The target is a DUF4097 domain-containing protein from Cytophagales.

Target sequence: MTKHTWVQAVVMICSLLATACYFPENTEIKEYDETFSGVREIEVDGRFLEVSYEGRSGEKNIYLSAFLEVPEDRGFEVKYRQSGSKLKIELVGNSETIGWNFASKMDGFITLIGPEEIKLDLKCTSGSVDVMNVKHQEINLKANSGSVKLMGVEVETGNFSASSGSIRGEGISGELACKVNSGSIRLKDVLGDVKAKASSGSIKLEDVQGIADAQVNSGSIRLNNVRELGELKASSGSIRAENSGFGSKTAFHANSGSVKIETSSNLEDFDFDLSAGSGSLKVGDKSGSKSLKIDNNSKHTVRGNVGSGSIRISN

Starting minibinder sequence: MTENEKLMAKLKEKFGDKLSTKEIYKLFNYIRRFGGPDAIDKDLDDILNSPKISPFYREMLEKAKKR

Here is the predicted structure of the unmutated complex.
């Protein structure tokens, strides 16, 4: 066996032996069905559960539905407490895996239905956070290895993060900050500005009526129909924008990779200041290497640099 | 059998091979609140294919069809 074949064989054998040594714990099902009144703010710590909130027009109460499929004797329980207008919901219990029992079933959900105007602070670890039809000044949603999904959300400020998962959104208004460490950010139909960061993975923004800032360390940035391109950074990977405009904050940075922009802006309305270590630079019919500066006597300059790779800007 | 037990049995019959226990309980709770007290007597296909069904549940059902 080669070196890699030996490592793969050892991992497979260890996995088979671990599975053969597993003996599942007894599981139990717990269900919750509760109603709360006078709630204007909800905080949830869902841990491995799927957490969701759906706003409904005319609804004034909060309806909590929860389900656990969990090992017995670990104290798993959905706890909730209302203090004034704030409802706190959390999953308690011991999720620690000891010895050969790390395949134990730990699953469930917390589903909330309530008014559209509600303050939300929702988080999970390996589960998900799903929000629909909500409006409030500030909304905070967080997952660690799970996902964050949004639809029909109106905010002044929205903060969304997923460490090893994804953020997906459609029909959002406000100032948005999205972050993943390993995974993807996909937003569609945004009215407002977006700041998106992914350490390893991809960013895809479609139909943004505002300024889009995007940064990846390893991966891709794809933008389509963005009113104004802001600062776009890719340490290793590509930046591609289509049908998107330039503005006063537009800048591109890539260490290794390419920048390709099909802009909706008139190229004659902007100055350009582009540089490359190795590779080519092109703006419309004008080209260069190492440096391309275009003076259209404009108020705004589009700036860009790449280490190794190219910058291509066209109409 | 109670109306809730009848609804759960119908959901397990229709989706037991395609949805997880958790997913079936999500549908159960949604239909109870969306379908009202007569949910067991309604055609499940009419409820689940309604344009008023939450998009998150529609997405879950579409993924189940591919399983």
């Amino acid at each position: 066996m080669t070196k890699h074949t030996w490592v793969q064989a050892v991992v497979m054998i260890c996995s088979l032996l671990a599975t053969a040594c597993y003996f599942p714990e007894n599981t139990e099902i717990k269900e919750y069905d509760e109603t709360f009144s006078g709630v204007r703010e909800i905080e949830v710590d869902g841990r491995f559960l799927e957490v969701s909130y759906e706003g409904r027009s005319g609804e004034k109460n909060i309806y909590l539905s929860a389900f656990l499929e969990v090992p017995e004797d670990r104290g798993f329980e959905v706890k909730y407490r209302q203090s004034g207008s704030k409802l706190k919901i959390e999953l308690v219990g011991n999720s620690e895996t000891i010895g050969w029992n790390f395949a134990s079933k730990m699953d469930g959900f917390i589903t909330l239905i309530g008014p559209e105007e509600i303050k939300l602070d929702l988080k999970c670890t390996s589960g998900s956070v799903d929000v629909m039809n909500v409006k409030h000044q500030e909304i905070n949603l967080k997952a660690n290895s799970g996902s964050v999904k949004l639809m029909g959300v109106e905010v002044e400020t929205g903060n969304f993060s997923a460490s090893s998962g994804s953020i997906r959104g459609e029909g959002i208004s406000g100032e948005l900050a999205c972050k993943v460490n390993s995974g993807s950010i996909r937003l569609k139909d945004v009215l407002g500005d977006v700041k998106a960061k992914a350490s390893s993975g991809s960013i895809k923004l479609e139909d943004v009526q505002g300024i889009a800032d995007a940064q990846v360390n390893s991966g891709s940035i794809r933008l389509n129909n963005v009113r104004e391109l802001g600062e776009l950074k890719a340490s290793s990977g590509s930046i591609r924008a289509e049908n998107s405009g330039f503005g006063s904050k537009t800048a591109f940075h890539a260490n290794s990779g390419s920048v390709k922009i099909e802009t909706s802006s008139n190229l004659e309305d902007f100055d350009f200041d582009l540089s490359a270590g190795s590779g080519s630079l092109k703006v419309g019919d004008k080209s260069g290497s190492k440096s391309l500066k275009i003076d259209n006597n404009s108020k705004h300059t589009v700036r860009g640099n790449v280490g190794s790779g190219s910058i291509r800007i066209s109409n | 059998m109670t109306e809730n037990e009848k609804l759960m049995a119908k959901l397990k019959e229709k989706f037991g091979d395609k949805l997880s226990t958790k997913e079936i309980y999500k549908l159960f709770n949604y239909i109870r609140r969306f379908g009202g007290p007569d949910a067991i007597d309604k055609d499940l296909d009419d409820i689940l294919n309604s344009p008023k069904i939450s998009p998150f549940y529609r997405e879950m059902l579409e993924k189940a069809k591919k399983r």

All structures and binding outcomes described here are predicted by computer, and none comes from an experiment.

What happens when the starting binder takes valine in place of Leu11, serine in place of Asn29 and tryptophan in place of Phe56? Computed binding goes up, and this design becomes the running best. The larger ring keeps the target's Asp130, Val131 and Met132 as neighbours, trading Lys149 and Met151 for Ser52, Tyr53 and Glu54. Ser29 only grazes the target's Ser65, where asparagine rested, and position 11 makes no lasting contact. Tryptophan's reach across the strands is a plausible cause, though the three mutations cannot be separated.

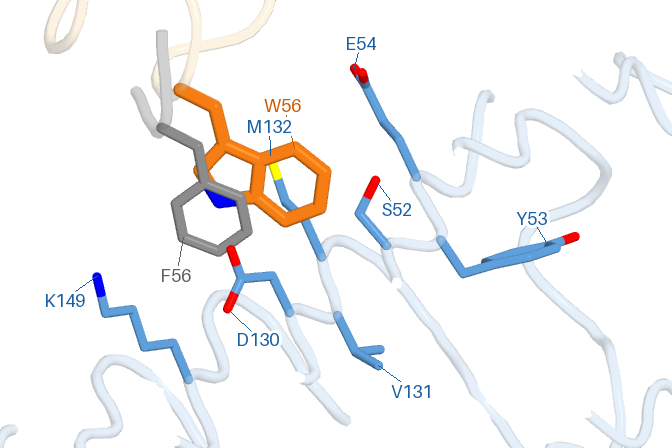
Tryptophan in place of Phe56 near the target's Ser52, Tyr53 and Met132, with the old side chain gray, the new one orange and target residues blue. Only one of the repeated predictions is pictured each time, with dashes for its possible hydrogen bonds; the discussion ignores those that don't recur across predictions.

How does the binder fare with phenylalanine in place of Lys26, isoleucine in place of Arg32 and lysine in place of Arg33? It underperforms badly in silico, so the running best stands. Phe26 lies against the target's Phe109 and Thr111 but cannot keep lysine's salt bridge to Glu50. Ile32 lets go of the target's Asp33, although Lys33 still pairs with it. Removing positive charges opposite acidic residues probably accounts for much of the loss.

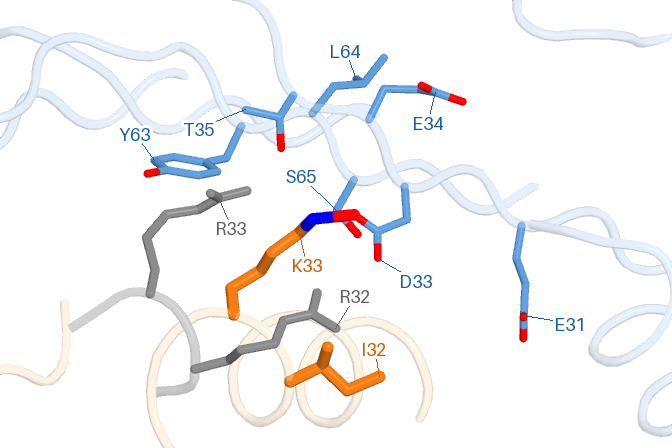
Lysine in place of Arg33 and isoleucine in place of Arg32, near the target's Asp33 and Tyr63.

What about phenylalanine in place of the binder's Tyr30 and lysine in place of Phe34? The pair is predicted to be very harmful and is dropped. Without its hydroxyl, residue 30 loses a hydrogen bond to the target's Arg56. Residue 34 leaves the target's hydrophobic Ile113 and brings a positive charge near Arg56, where repulsion may add to the cost.

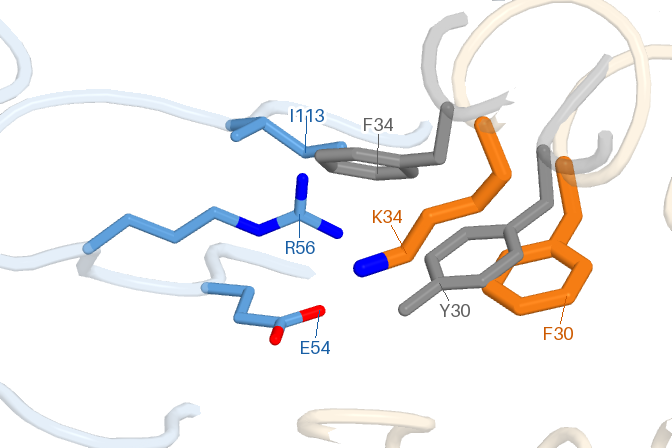
Lysine in place of Phe34 and phenylalanine in place of Tyr30, with the target's Glu54, Arg56 and Ile113.

Suppose the binder gets asparagine in place of Thr21, tryptophan in place of Phe28 and tyrosine in place of Pro55: what follows? Computed binding goes down, and none is kept. Residue 21 swaps contact with the target's Phe67 for a hydrogen bond to Glu69. Tyr55 reaches the target's Met151 as well as Met132, while residue 28 stays marginal. Meanwhile, the binder's Trp56 slips off the target's Ser52, Tyr53 and Glu54, which may outweigh the gains.

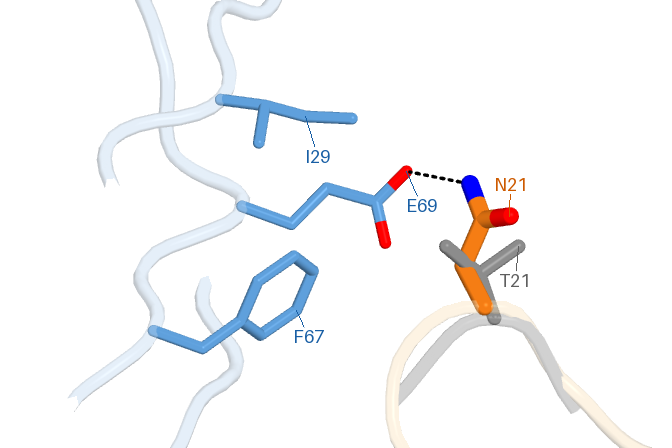
Asparagine in place of Thr21, beside the target's Ile29, Phe67 and Glu69.

Which way does the binder go with aspartate in place of Ser29, lysine in place of Tyr30 and phenylalanine in place of Ser54? This step is predicted to destabilize the complex greatly and is discarded. Asp29 turns a light touch on the target's Ser65 into a hydrogen bond, and residue 30 exchanges its bond to the target's Arg56 for a salt bridge with Glu54. Phe54, however, loses serine's hydrogen bond to that glutamate, and the binder's Pro55 leaves the target's Met132. New polar contacts need not repay those they displace.

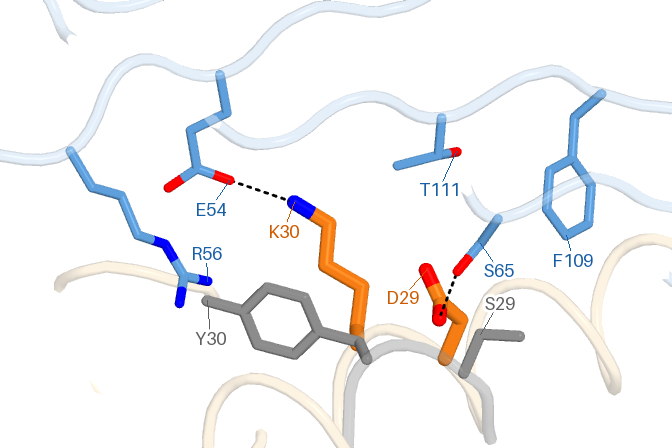
Aspartate in place of Ser29 and lysine in place of Tyr30, near the target's Glu54, Arg56 and Ser65.

What comes of glycine in place of the binder's Lys22, aspartate in place of Ser29 and arginine in place of Trp56? Computed binding goes down steeply, leaving the running best as it is. The variant cannot be placed reliably on the target, so its contacts are unknown. Before the change, Lys22 pairs with the target's Glu50 and Asp107 and lies along Phe67 and Phe109. Removing that side chain together with the tryptophan ring plausibly takes away both main anchors.

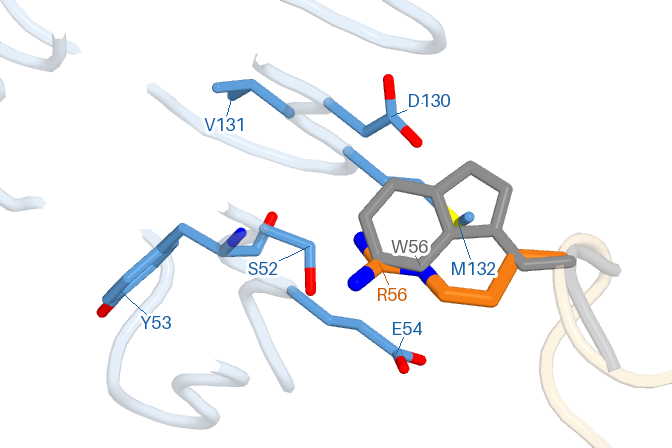
Arginine in place of Trp56, overlaid on the earlier design's pose, near the target's Tyr53, Asp130 and Met132.

How does the binder respond to phenylalanine in place of Tyr25, leucine in place of Tyr30 and histidine in place of Arg32? In silico it underperforms by a wide margin, and the mutations are left behind. Phe25 retains most of tyrosine's packing, apart from the target's Ile29. Leu30 cannot hydrogen-bond to the target's Arg56, and neither His32 nor Arg33 keeps a salt bridge to the target's Asp33. These polar losses are a likely explanation.

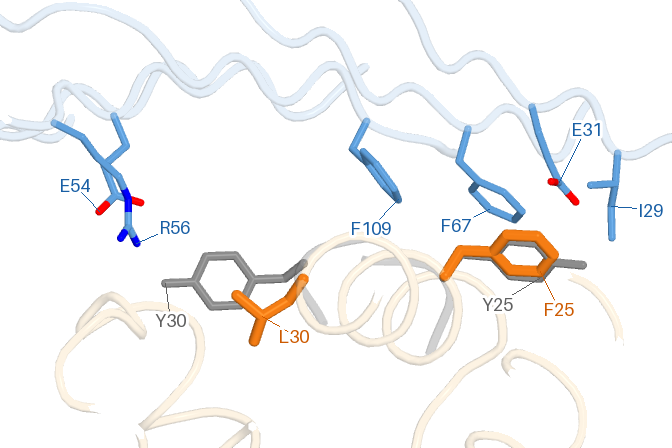
Phenylalanine in place of Tyr25 and leucine in place of Tyr30, with the target's Glu31, Arg56, Phe67 and Phe109.

And if the binder carries leucine in place of Thr21, glutamine in place of Lys52 and tyrosine in place of Trp56? The set is predicted to be harmless but no improvement, so it is not adopted. Leu21 adds the target's Ile29 to its contact with Phe67, and Gln52 gains a backbone hydrogen bond with the target's Arg56. Tyr56 merely skims the patch that tryptophan covers. Gains and losses may cancel.

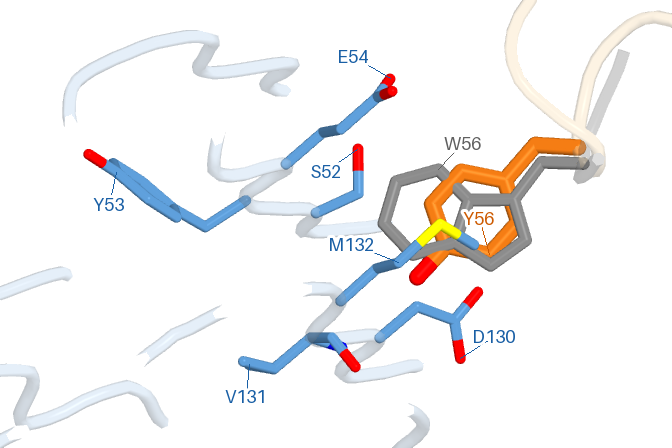
Tyrosine in place of Trp56, near the target's Ser52, Tyr53, Asp130 and Met132.

What is the effect of lysine in place of the binder's Met8, leucine in place of Phe34 and glutamate in place of Lys52? Together they are predicted to stabilize the complex, and all three enter the running best. Position 8, previously without a steady partner, forms a salt bridge with the target's Glu31. Where lysine only brushed the target's Arg56, Glu52 makes a salt bridge and a backbone hydrogen bond. Leu34 gives up the target's Ile113, which the binder's Tyr30 takes over. Better charge matching seems to contribute, though no mutation is tested alone.

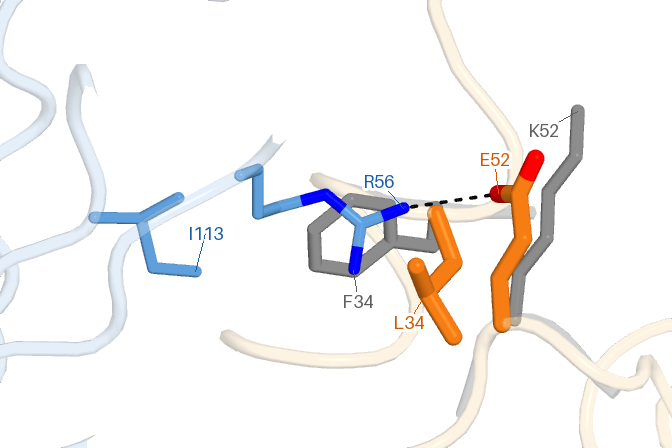
Glutamate in place of Lys52 and leucine in place of Phe34, with the target's Arg56 and Ile113.

Where does the binder stand with tyrosine in place of Phe28 and isoleucine in place of Leu48? It outperforms the running best in silico and replaces it. Neither new residue touches the target steadily, and residue 28 loses its faint contact with the target's Glu31. The binder's Tyr25 leaves the target's Ile29 and gains a hydrogen bond to the backbone of Tyr32. A shift in helix packing is possible, but the mutated residues' contacts do not explain the result.

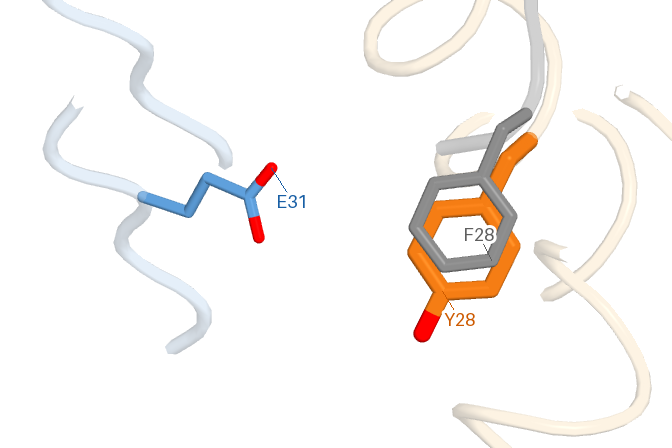
Tyrosine in place of Phe28, near the target's Glu31.

What if the binder now has phenylalanine in place of Leu34, glutamate in place of Asp38 and serine in place of Asp43? This combination is predicted to be harmful and is set aside. Phe34 rests on the target's Arg56 and Ile113, engaging more than leucine does, while loop positions 38 and 43 remain unpartnered. However, the binder's Tyr30 and Arg33 lose that isoleucine, and Tyr30 loses the hydrogen bond it now makes to the target's Glu54.

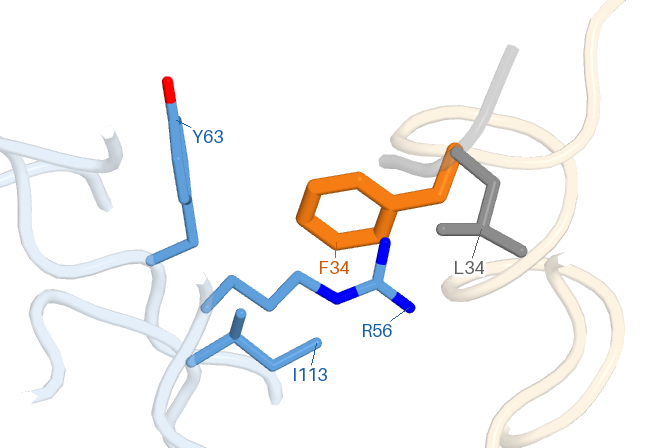
Phenylalanine in place of Leu34, with the target's Arg56, Tyr63 and Ile113.

How does phenylalanine in place of the binder's Leu34 do alongside valine in place of Lys12 and glutamate in place of Asp38? Computed binding goes down, and the running best holds. Positions 12 and 38 have no steady target contact before or after. Phe34 settles on the target's Arg56, which loses its salt bridge to the binder's Glu52, and Tyr30 again parts from the target's Glu54.

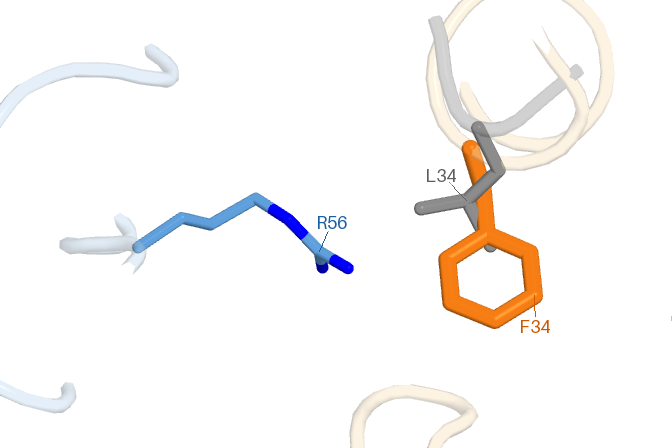
Phenylalanine in place of Leu34, beside the target's Arg56.

What results when the binder combines arginine in place of Lys18, phenylalanine in place of Leu34 and leucine in place of Met60? The trio is predicted to destabilize the complex severely and is not retained. Phe34 again meets the target's Arg56, and the same bonds from the binder's Glu52 and Tyr30 disappear. The recurring pattern suggests that the ring disturbs its neighbours. Positions 18 and 60 stay off the interface, so the contacts leave the larger drop unexplained.

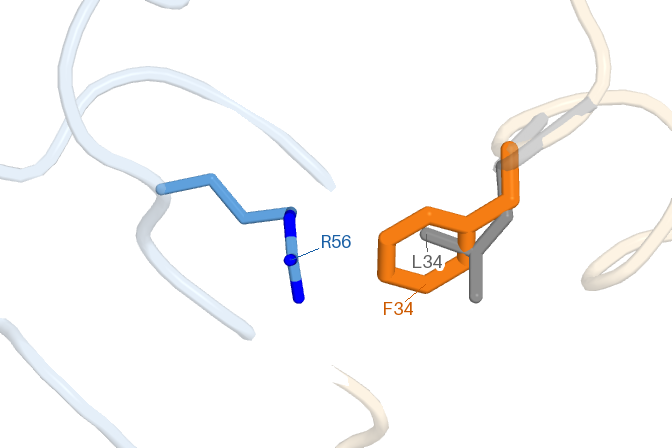
The target's Arg56 with phenylalanine in place of the binder's Leu34.

What do glycine in place of Ser29, phenylalanine in place of Arg33 and leucine in place of Tyr57 do for the binder? They send computed binding sharply down and are rejected. Glycine lacks the hydroxyl with which Ser29 now bonds to the target's Ser65, and Leu57 loses a slight contact with the target's Thr111. Phe33 keeps the target's Tyr63 and Ile113 and adds Arg56, but the binder's Tyr25 and Tyr30 both lose their hydrogen bonds. The added packing appears to be poor compensation.

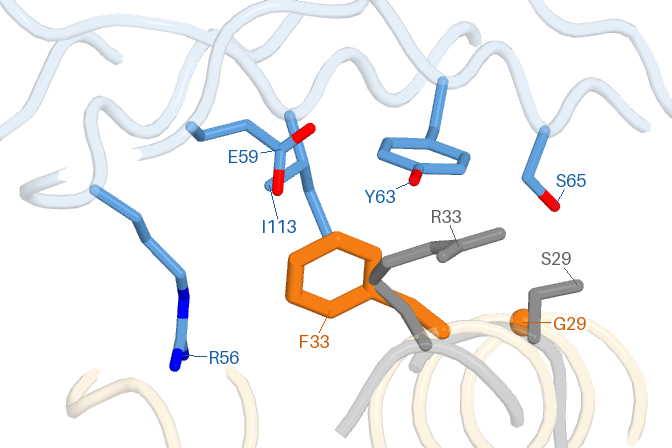
Phenylalanine in place of Arg33 and glycine in place of Ser29, near the target's Arg56, Tyr63, Ser65 and Ile113.

How about alanine in place of the binder's Lys26, histidine in place of Leu34 and leucine in place of Pro55? Computed binding stays about level, and the running best is unchanged. Ala26 still touches the target's Phe109 but forfeits the salt bridge to Glu50. His34 hydrogen-bonds to the target's Arg56 and nestles against Tyr63 and Ile113, while Leu55 trades the target's Met151 for a backbone hydrogen bond with Glu54. These gains may offset both the missing charge and the contacts that the binder's Tyr30 loses here.

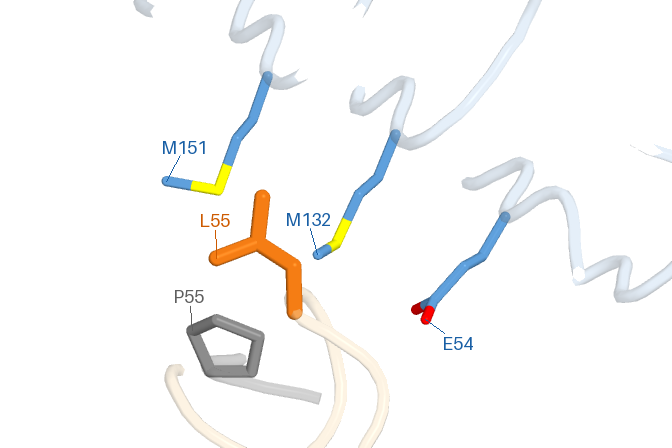
Leucine in place of Pro55, with the target's Glu54, Met132 and Met151.

What follows from asparagine in place of the binder's Lys26, glycine in place of Glu52 and phenylalanine in place of Tyr57? The step is predicted to be strongly harmful and is not carried forward. Asn26 finds a hydrogen bond to the target's Thr111 but loses Glu50, and Gly52 surrenders its bonds to the target's Arg56. Phe57 no longer brushes the target. Since the previous step tolerates losing Lys26, the damage may reflect the accumulated losses.

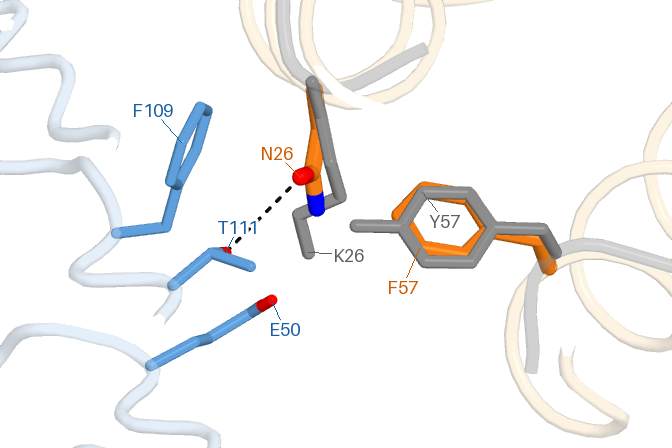
Asparagine in place of Lys26 and phenylalanine in place of Tyr57, near the target's Glu50, Phe109 and Thr111.

How does a binder with phenylalanine in place of Tyr25, phenylalanine in place of Ser54 and methionine in place of Tyr57 compare? It underperforms heavily in silico, and the running best remains. Phe25 preserves the aromatic packing but has no hydroxyl for the backbone of the target's Tyr32. Residue 54 moves from the target's Met132 onto Glu54, Arg56 and Ile113, apparently displacing the binder's Tyr30. Met57 has no steady partner. Any of these mutations could contribute.

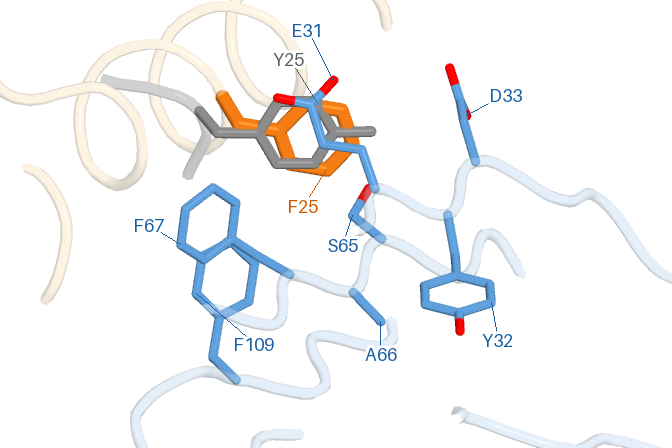
Phenylalanine in place of Tyr25, with the target's Glu31, Tyr32, Phe67 and Phe109.

The best design overall comes from the tenth step and far outperforms the starting binder in silico, with a confidently predicted interface. It carries Lys8, Val11, Tyr28, Ser29, Leu34, Ile48, Glu52 and Trp56.

Final sequence: MTENEKLKAKVKEKFGDKLSTKEIYKLYSYIRRLGGPDAIDKDLDDIINSPEISPWYREMLEKAKKR

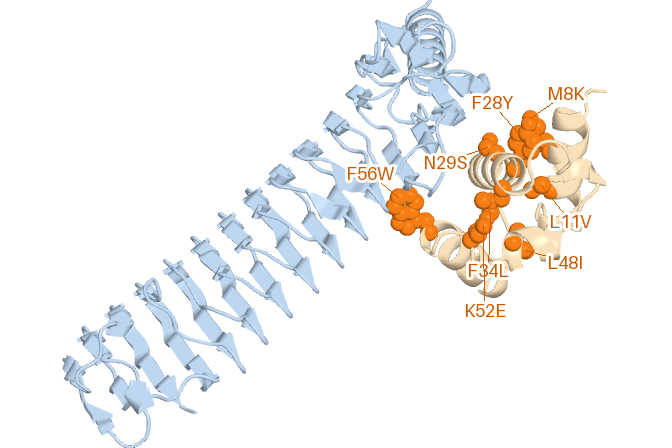
The whole final complex, with the target pale blue, the binder pale orange and side chains that differ from the start as orange spheres.

The predictions favor a binder that matches the charges on this largely acidic face of strands. Lys22 pairs with the target's Glu50 and Asp107, while Lys8, Lys26 and Arg32 meet the target's Glu31, Glu50 and Asp33, respectively. The target's Arg56 calls for the opposite charge, supplied by Glu52.

They also favor aromatic rings at particular binder positions: tryptophan at 56, beside Pro55, over the patch around the target's Met132, and tyrosines at 25 and 30, which combine packing with hydrogen bonds. Among the supporting residues, Thr21 rests on the target's Phe67, a small polar Ser29 suits its Ser65, and a long Arg33 covers its Tyr63 and Ile113.

The predictions disfavor stripping out several salt bridges, removing tyrosine from binder positions 25, 30 or 57, and placing phenylalanine at 54 or, once Glu52 is present, at 34. Because every step combines mutations, these preferences are inferences. Across them, a new contact is best weighed against what its neighbours give up.